The target is a bacterial Trp operon repressor homolog, a relative of the well-known repressor that switches off tryptophan-synthesis genes when tryptophan is plentiful. The binder is an antibody Fv, a heavy variable domain (H:) paired with a light one (L:). Residues are numbered sequentially along each chain shown, not by an antibody scheme.

Target sequence: MKPHWHKFLSLCLKAKNQTELSQLLDCFLTIEEKNDIADRYTIIQELLKEKLTQRDIALKYHVSIAKITRGSNALKSLSDNTIQFLKKNMVS

Starting design: VH: QVQLQQSGAELMKPGASVKISCKATGYTFTRYGIAWVKQRPGHGLEWIGEIFIGSGLTNYNEKFKGKATFTADTSSNTAYMQLSSLTSEDSAVYYCARETENEFSMAYWGQGTTLTVSS VL: DIQMTQTTSSLSASLGDRVTISCRASQDVEKILNWYQQKPDGTVKLLIYYASKLHSGVPSRFSGSGSGTDYSLTISNLEQEDIATYFCQQAATLLITFGGGTKLEIK

Predicted complex (target, then binder):
């Protein structure tokens, strides 16, 4: 992990609300990178719901199979505590 | 046990329409997709498309748009494929298969339905 | 569209042989590649999924390997019941495509 990653996280934690965080992230993310993050959010949310098949998610949201597979693999690497946090905050 | 039972062989004339059924047992029908596959003699397997029963979404191979139409009846756990405007090129064995989400594969196949289109 | 090519359409081998069937994709399928067996009576079974994982109930003499665009199915210790046509299939895109098939015969 590059050392400035932790500095970036610390900076993000200083934002007081969504507007400030959004303005901060405008400095670090291109529009394309923001869209990729939004796609990842949708994929993770749908995978946690366990209602749609992976192909159905790709079809419904117009995301590539590659993005689905990467999202599924990312979930498999998370601790149980992180999974529960995501379920509580993304699927309620 | 997962089983897919297809309707029997069909003999049809050019220009007609046919509806092939695929009755699913042994699993929750609305949880999985059903794929349809065509096989002509001397040709390989050709994917026609799929229907996700729970959402009702369909995805067709462009080659079969306007030819094939997928429907399903959740009260009878049966998927259907209608083939319209039949020609001799539609003579084939047609399979339904249940897809698996995490494998991107078709683990359970019906027995096949032979369609013959002749004048 | 991703084209799947099985250059060997027919293959003859002896009982007990090791047989390898090749499959090439026109672009990277990221191991989202499956192998199917179709018996002469038309029965189709899944053998291998995700390039190398053995489907439940499939004999261990079947194995799969490969990555990127090049994949193979290997049958060790060939048996009479292995007479069949073998198809590879990709689902790296929403359009699913199959290879042309490789017919295996015992000589």

Structures and binding effects here are all computed, not measured, and may be wrong. The starting design has no reliably modelled placement on the target, so its contacts can't be read with confidence. It is the first working design. Each step changes one or two residues in its binding loops, and a change is kept only if the prediction improves.

### Step 1: H:Phe52 and H:Asn59

Both residues sit in CDR-H2, and neither has a contact we can trust yet. What happens with tryptophan in place of H:Phe52 and aspartate in place of H:Asn59, a larger ring plus a negative charge?

Result: The pair is predicted to weaken binding, so the working design stays as it was. The new residues have no dependable contacts either, and nothing separates the effect of one mutation from the other.

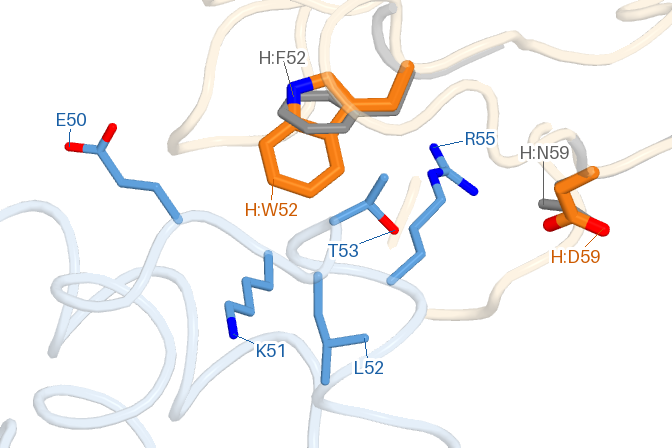
Tryptophan in place of H:Phe52 and aspartate in place of H:Asn59, near target residues Glu50 to Thr53 and Arg55 (old side chains gray, new ones orange, target blue). Throughout, dashed lines are the polar contacts of just the one model drawn; the description keeps to bonds found in a majority of the models.

### Step 2: H:Gly33 and H:Phe104

H:Gly33 is in CDR-H1 and has no side chain; H:Phe104 is an aromatic residue in CDR-H3. The model can't yet say what either touches. Would arginine in place of H:Gly33 and tyrosine in place of H:Phe104 help?

Result: This combination is computed to be unfavorable and is dropped. It adds a large charged side chain and a hydroxyl group together, so the blame can't be assigned, and the uncertain model offers no contacts to settle it.

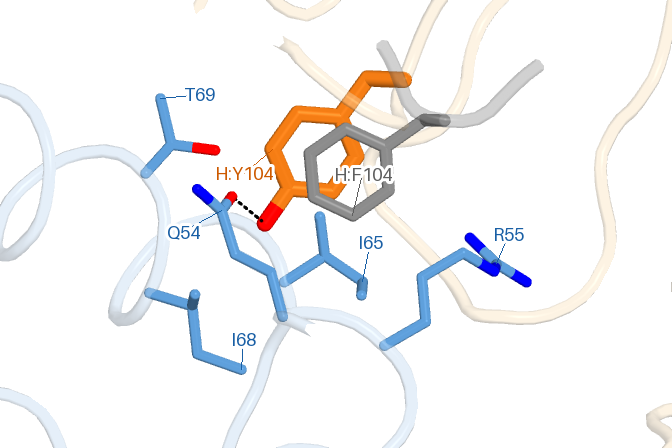
Tyrosine in place of H:Phe104, with target residues Gln54, Arg55, Ile65, Ile68 and Thr69.

### Step 3: L:Leu94 to serine

L:Leu94 is a greasy residue in CDR-L3, its partners still unclear. Can small, polar serine in place of L:Leu94 do its job?

Result: The calculation disfavors the mutation, and leucine stays. No contact is resolved for the serine; the likely reason is the loss of nonpolar surface.

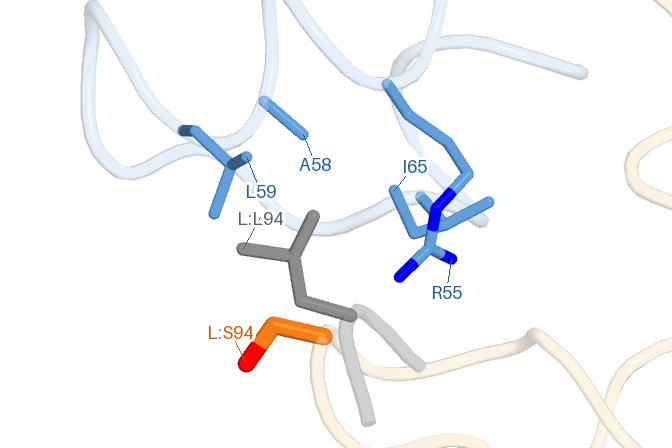
Serine in place of L:Leu94, with target residues Arg55, Ala58, Leu59 and Ile65.

### Step 4: H:Asn59 to tyrosine

Back in CDR-H2, H:Asn59 is mid-sized and polar, with no contact yet assigned. Does tyrosine in place of H:Asn59, bringing a broad ring, improve the fit?

Result: It is predicted to be harmful, and asparagine remains in the working design. The ring may be too bulky here, though the poorly defined placement can't confirm that.

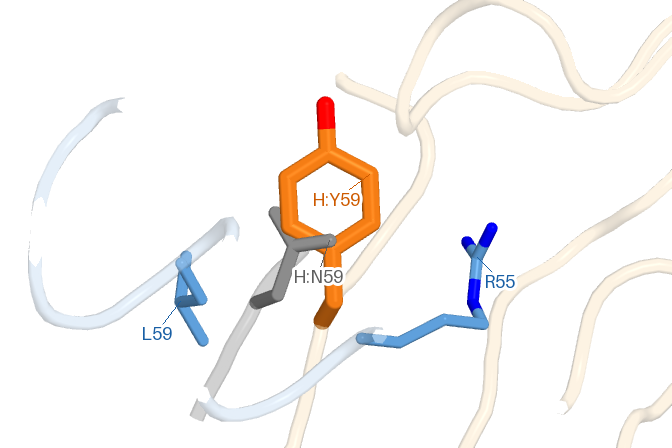
Tyrosine in place of H:Asn59, with target residues Arg55 and Leu59.

### Step 5: H:Gly33 to alanine

H:Gly33 returns, this time alone, and still without a readable contact. What does the smallest possible step up, alanine in place of H:Gly33, do?

Result: Essentially nothing: the mutation is predicted to be harmless, but with no gain it isn't kept. No target contact can be assigned to the alanine, and one added methyl group is a small change.

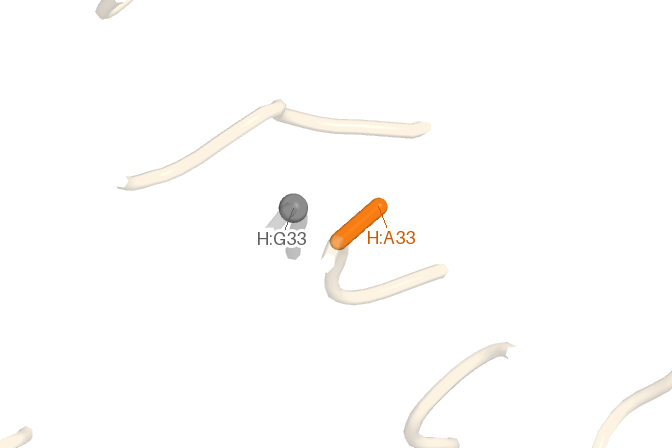
Alanine in place of H:Gly33, with no target residue close enough to be drawn.

### Step 6: H:Phe104 to tryptophan

H:Phe104 in CDR-H3 is already aromatic, though its neighbors remain uncertain. Is a bigger ring system better, with tryptophan in place of H:Phe104?

Result: Binding is predicted to weaken, so phenylalanine stays. Tryptophan keeps the aromatic character, which points to its extra size as the likely problem, but the model shows no trustworthy contacts to prove it.

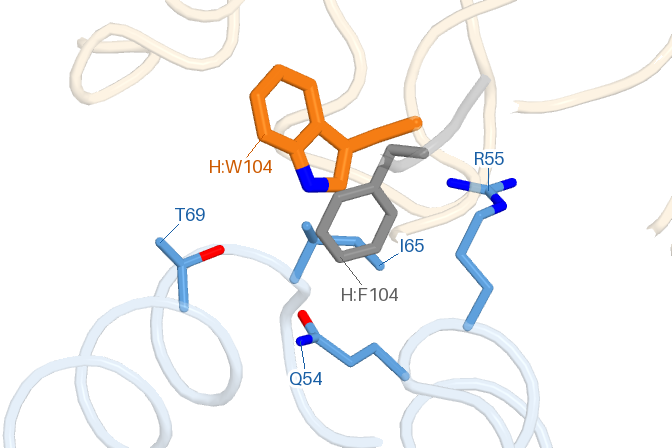
Tryptophan in place of H:Phe104, with target residues Gln54, Arg55, Ile65 and Thr69.

### Step 7: H:Asn59 and L:Leu95

This step pairs CDR-H2 with CDR-L3, at two residues whose contacts are unresolved. How does the interface take glycine in place of H:Asn59 and arginine in place of L:Leu95?

Result: Together they are computed to be unfavorable, and the working design is unchanged. One mutation removes a side chain and the other swaps a greasy one for a positive charge; the unclear contacts don't show which matters more.

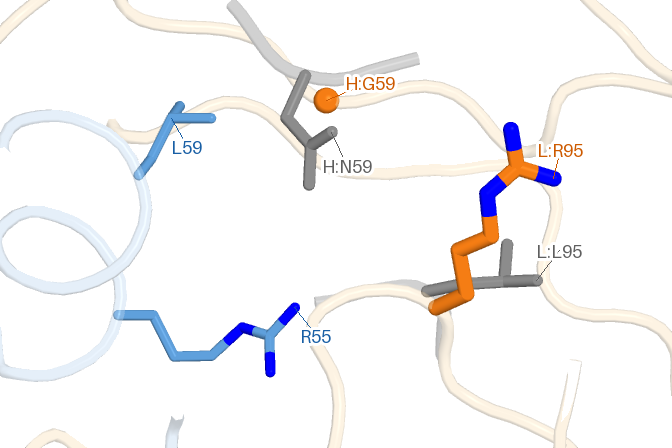
Glycine in place of H:Asn59 and arginine in place of L:Leu95, with target residues Arg55 and Leu59.

### Step 8: L:Leu94 to aspartate

L:Leu94 is tested again, its contacts still unsettled. The target has many positive residues, so might a negative charge, aspartate in place of L:Leu94, find a partner?

Result: The mutation is disfavored by the calculation, and no reliable partner appears. As with serine, the probable cost is giving up a nonpolar side chain for a polar one.

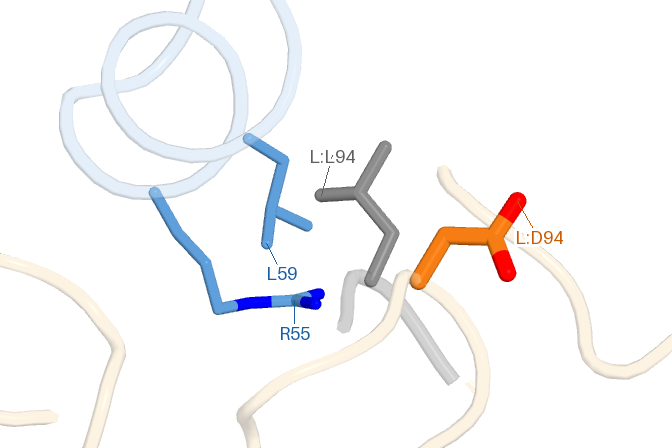
Aspartate in place of L:Leu94, with target residues Arg55 and Leu59.

### Step 9: H:Glu50 to proline

H:Glu50 lies at the start of CDR-H2 and carries a negative charge, with no confirmed partner so far. Can the loop accept rigid, uncharged proline in place of H:Glu50?

Result: Proline is predicted to be harmful here and is not kept. Its contacts can't be read, but it removes the charge, which may be what counts.

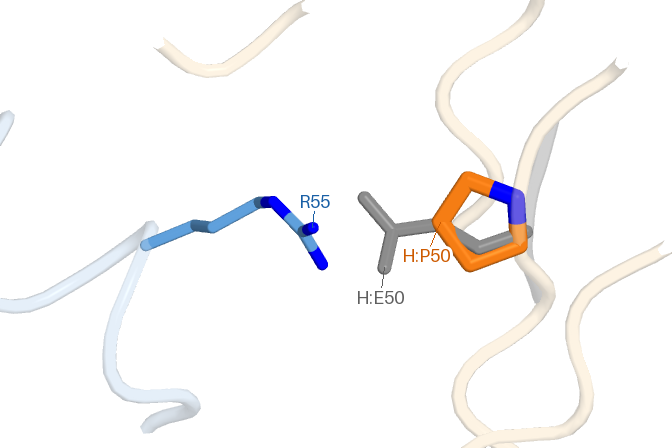
Proline in place of H:Glu50, with target residue Arg55.

### Step 10: H:Glu50 to glutamine

A gentler test at the same, still unassigned position: glutamine in place of H:Glu50 keeps nearly the same size and shape but loses the charge. Is shape enough?

Result: Apparently not, since the swap is predicted to weaken binding. The glutamine has no dependable contact, and the most economical inference is that the negative charge itself matters.

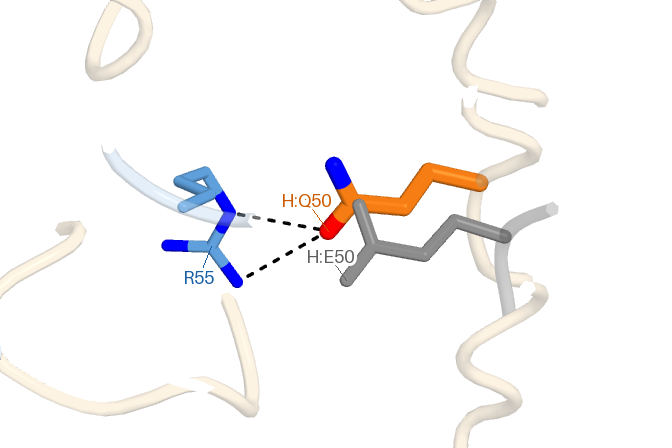
Glutamine in place of H:Glu50, with target residue Arg55.

### Step 11: H:Phe104 to lysine

Tryptophan alone did poorly at H:Phe104, whose own contacts are still unclear. What about leaving aromatics behind, with lysine in place of H:Phe104?

Result: The change is predicted to be harmless, about level with the working design, which therefore keeps phenylalanine. Here the modelled contacts are readable: lysine hydrogen-bonds to the target's Gln54 and Thr69 and lies against Ile65 and Thr69. Its long chain and polar end may together make up for the lost ring.

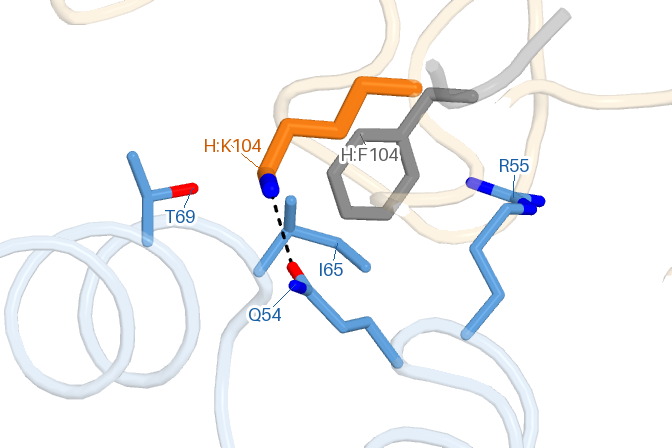
Lysine in place of H:Phe104, with target residues Gln54, Arg55, Ile65 and Thr69.

### Step 12: L:Thr93 to valine

L:Thr93 sits in CDR-L3 beside L:Leu94, with no contact established. Valine has almost the same size but no hydroxyl. What does valine in place of L:Thr93 change?

Result: It is computed to be favorable, and the mutation is carried forward into a new working design. Valine only grazes the target's Arg55 and Ile65. Its nonpolar surface may suit the isoleucine, but such light contacts don't fully explain the gain.

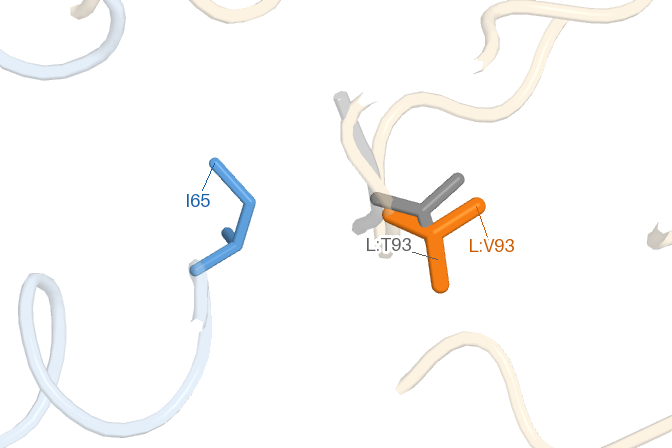
Valine in place of L:Thr93, with target residue Ile65.

### Step 13: H:Glu50 to glycine

The working design now has contacts that can be read, and H:Glu50 forms a salt bridge with the target's Arg55. What if glycine in place of H:Glu50 removes the side chain altogether?

Result: Binding is predicted to weaken greatly, and glutamate stays. The model loses its clear placement. Losing the charge that pairs with Arg55 is the likely cause, in line with the proline and glutamine results.

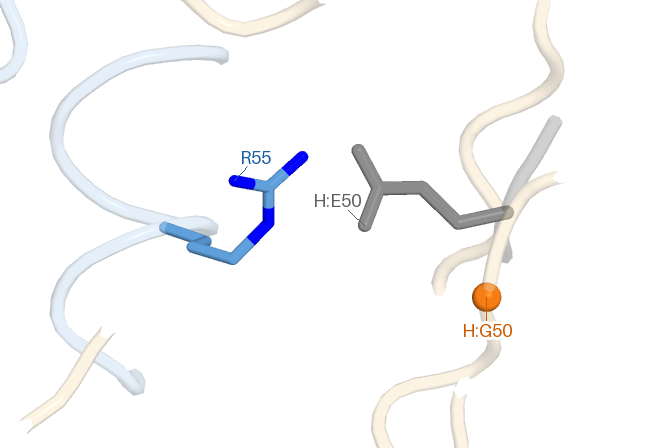
Glycine in place of H:Glu50, with target residue Arg55.

### Step 14: H:Glu50 and H:Glu103

H:Glu50 bridges to the target's Arg55, while H:Glu103 in CDR-H3 rests against Thr53, Gln54 and Arg55. What follows from lysine in place of H:Glu50 and tyrosine in place of H:Glu103?

Result: The pair is strongly disfavored by the calculation, and the contacts of both positions are no longer defined. Lysine would set positive against positive at Arg55, a plausible penalty, but the share due to tyrosine is unknown.

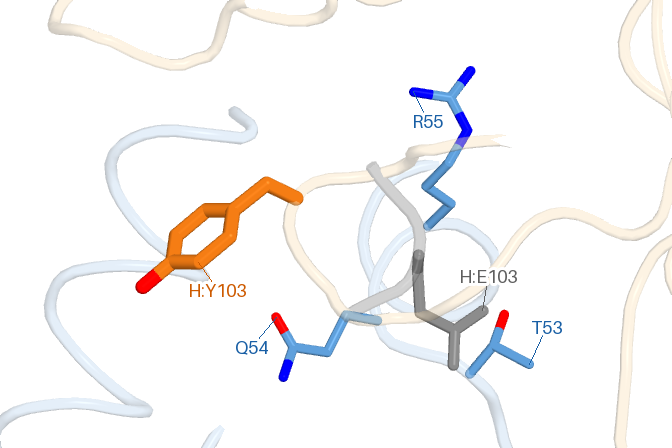
Tyrosine in place of H:Glu103, with target residues Thr53, Gln54 and Arg55.

### Step 15: H:Gly33 and L:Ile96

H:Gly33 just grazes the target's Thr53, and L:Ile96 in CDR-L3 nestles against Arg55. Can the interface absorb methionine in place of H:Gly33 and valine in place of L:Ile96?

Result: This double mutation is predicted to be very harmful and is discarded. Neither new residue has a reliable contact. One position gains bulk while the other loses a little, and the two effects can't be told apart.

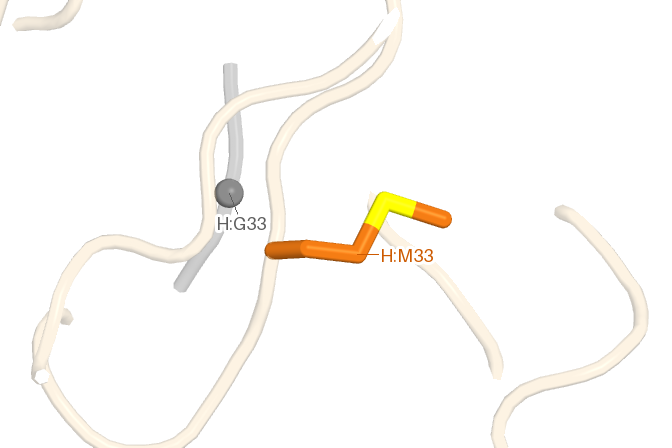
Methionine in place of H:Gly33, with no target residue close enough to be drawn.

### Step 16: L:Ile32 to glutamate

L:Ile32 in CDR-L1 makes slight contact with the target's Ile65 and Thr69. Does so marginal a position tolerate a charge, glutamate in place of L:Ile32?

Result: No; the mutation is computed to be highly unfavorable, and the defined placement is lost. A negative charge beside nonpolar Ile65 is a likely mismatch.

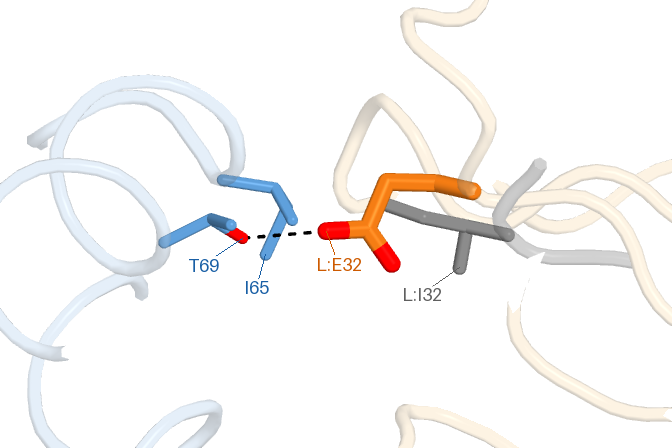
Glutamate in place of L:Ile32, with target residues Ile65 and Thr69.

### Step 17: H:Arg31 and H:Gly54

H:Arg31 in CDR-H1 lightly touches the target's Glu50, Lys51 and Thr53, while H:Gly54 in CDR-H2 holds no steady contact. What do lysine in place of H:Arg31 and tyrosine in place of H:Gly54 bring?

Result: Together they are predicted to strengthen binding, and both enter the working design. Lysine keeps only a light touch on Thr53, but tyrosine lies against Lys51 and Leu52, and L:Leu94 now packs against Ala58. The new ring fills a spot that had no side chain, a plausible source of the gain, though the pair was never split.

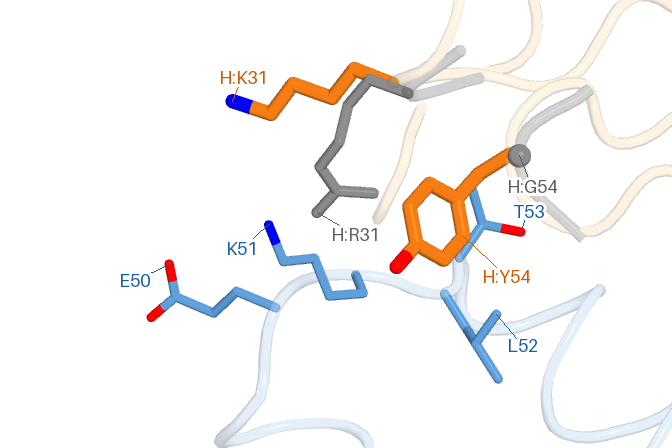
Lysine in place of H:Arg31 and tyrosine in place of H:Gly54, with target residues Glu50 to Thr53.

### Step 18: H:Glu101 to phenylalanine

H:Glu101, in CDR-H3, hardly meets the target's Gln54. What happens when phenylalanine in place of H:Glu101 trades charge for a greasy ring?

Result: The mutation is predicted to strengthen binding by a large margin, and it is kept. Phenylalanine packs against Glu50, Lys51, Leu52 and Thr53, with a backbone-to-backbone hydrogen bond to Gln54. Elsewhere, H:Glu99 gains a salt bridge with Arg55, H:Asn102 packs on Gln54, and H:Phe104 on Ile68. The ring's larger nonpolar surface probably explains part of this.

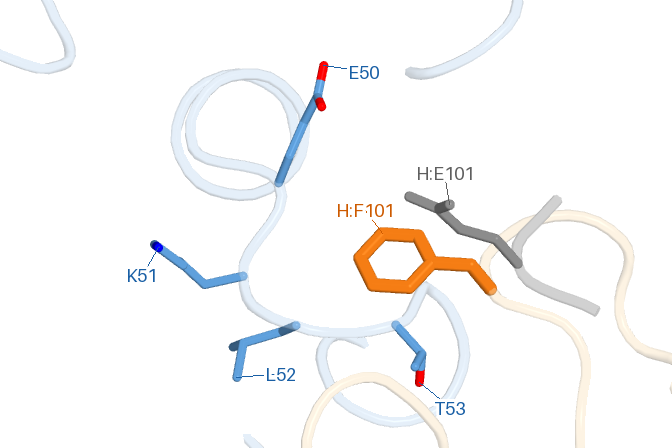
Phenylalanine in place of H:Glu101, with target residues Glu50 to Thr53.

### What this target wants from a binder

The last working design is the overall best, predicted to bind far better than the start. It carries four mutations: valine at L:93, lysine at H:31, tyrosine at H:54 and phenylalanine at H:101.

Final design: VH: QVQLQQSGAELMKPGASVKISCKATGYTFTKYGIAWVKQRPGHGLEWIGEIFIYSGLTNYNEKFKGKATFTADTSSNTAYMQLSSLTSEDSAVYYCARETFNEFSMAYWGQGTTLTVSS VL: DIQMTQTTSSLSASLGDRVTISCRASQDVEKILNWYQQKPDGTVKLLIYYASKLHSGVPSRFSGSGSGTDYSLTISNLEQEDIATYFCQQAAVLLITFGGGTKLEIK

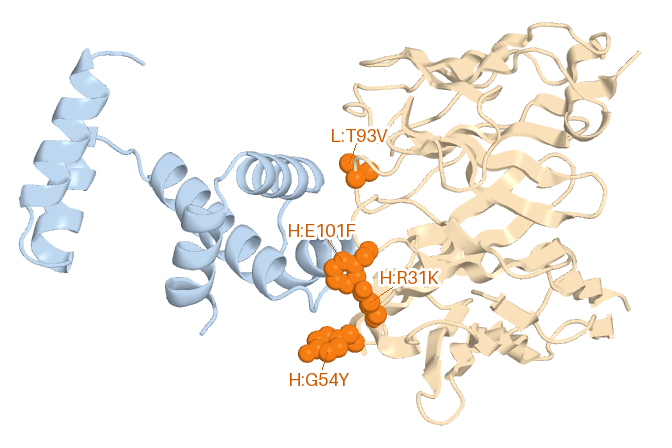
The whole final complex, with the target pale blue, the binder pale orange and the mutated side chains as orange spheres.

The predictions favor a binder that meets the target's stretch from Glu50 to Leu59, and the nearby Ile65 and Ile68, with negative charge at one point and nonpolar surface around it. The charge belongs opposite Arg55. H:Glu50 bridges to it, and every replacement tried there did worse, although lysine was tested only alongside another change. H:Glu99 adds a second salt bridge in the final model.

Around that point, aromatic side chains do much of the work. Phenylalanine at H:101 covers Glu50 to Thr53 and has the clearest support, having been tested alone. Tyrosine at H:54 covers Lys51 and Leu52, but its benefit can't be separated from that of lysine at H:31. At H:104, phenylalanine is favored over tryptophan, while lysine was about equal in an earlier design.

The light chain calls for nonpolar residues: leucine at L:94, against Ala58 and Leu59, where serine and aspartate both did worse; isoleucine at L:32; and valine at L:93. H:Asn59, packed on Leu59, is best left alone, since tyrosine did worse there and aspartate and glycine failed in company.

What the predictions advise against is removing or reversing the charge at H:50, placing polar or acidic groups at L:94 or an acidic one at L:32, and assuming that a bigger ring is a better one. H:33 tolerates alanine, but larger residues there were tried only in failing pairs, so their own effect remains open.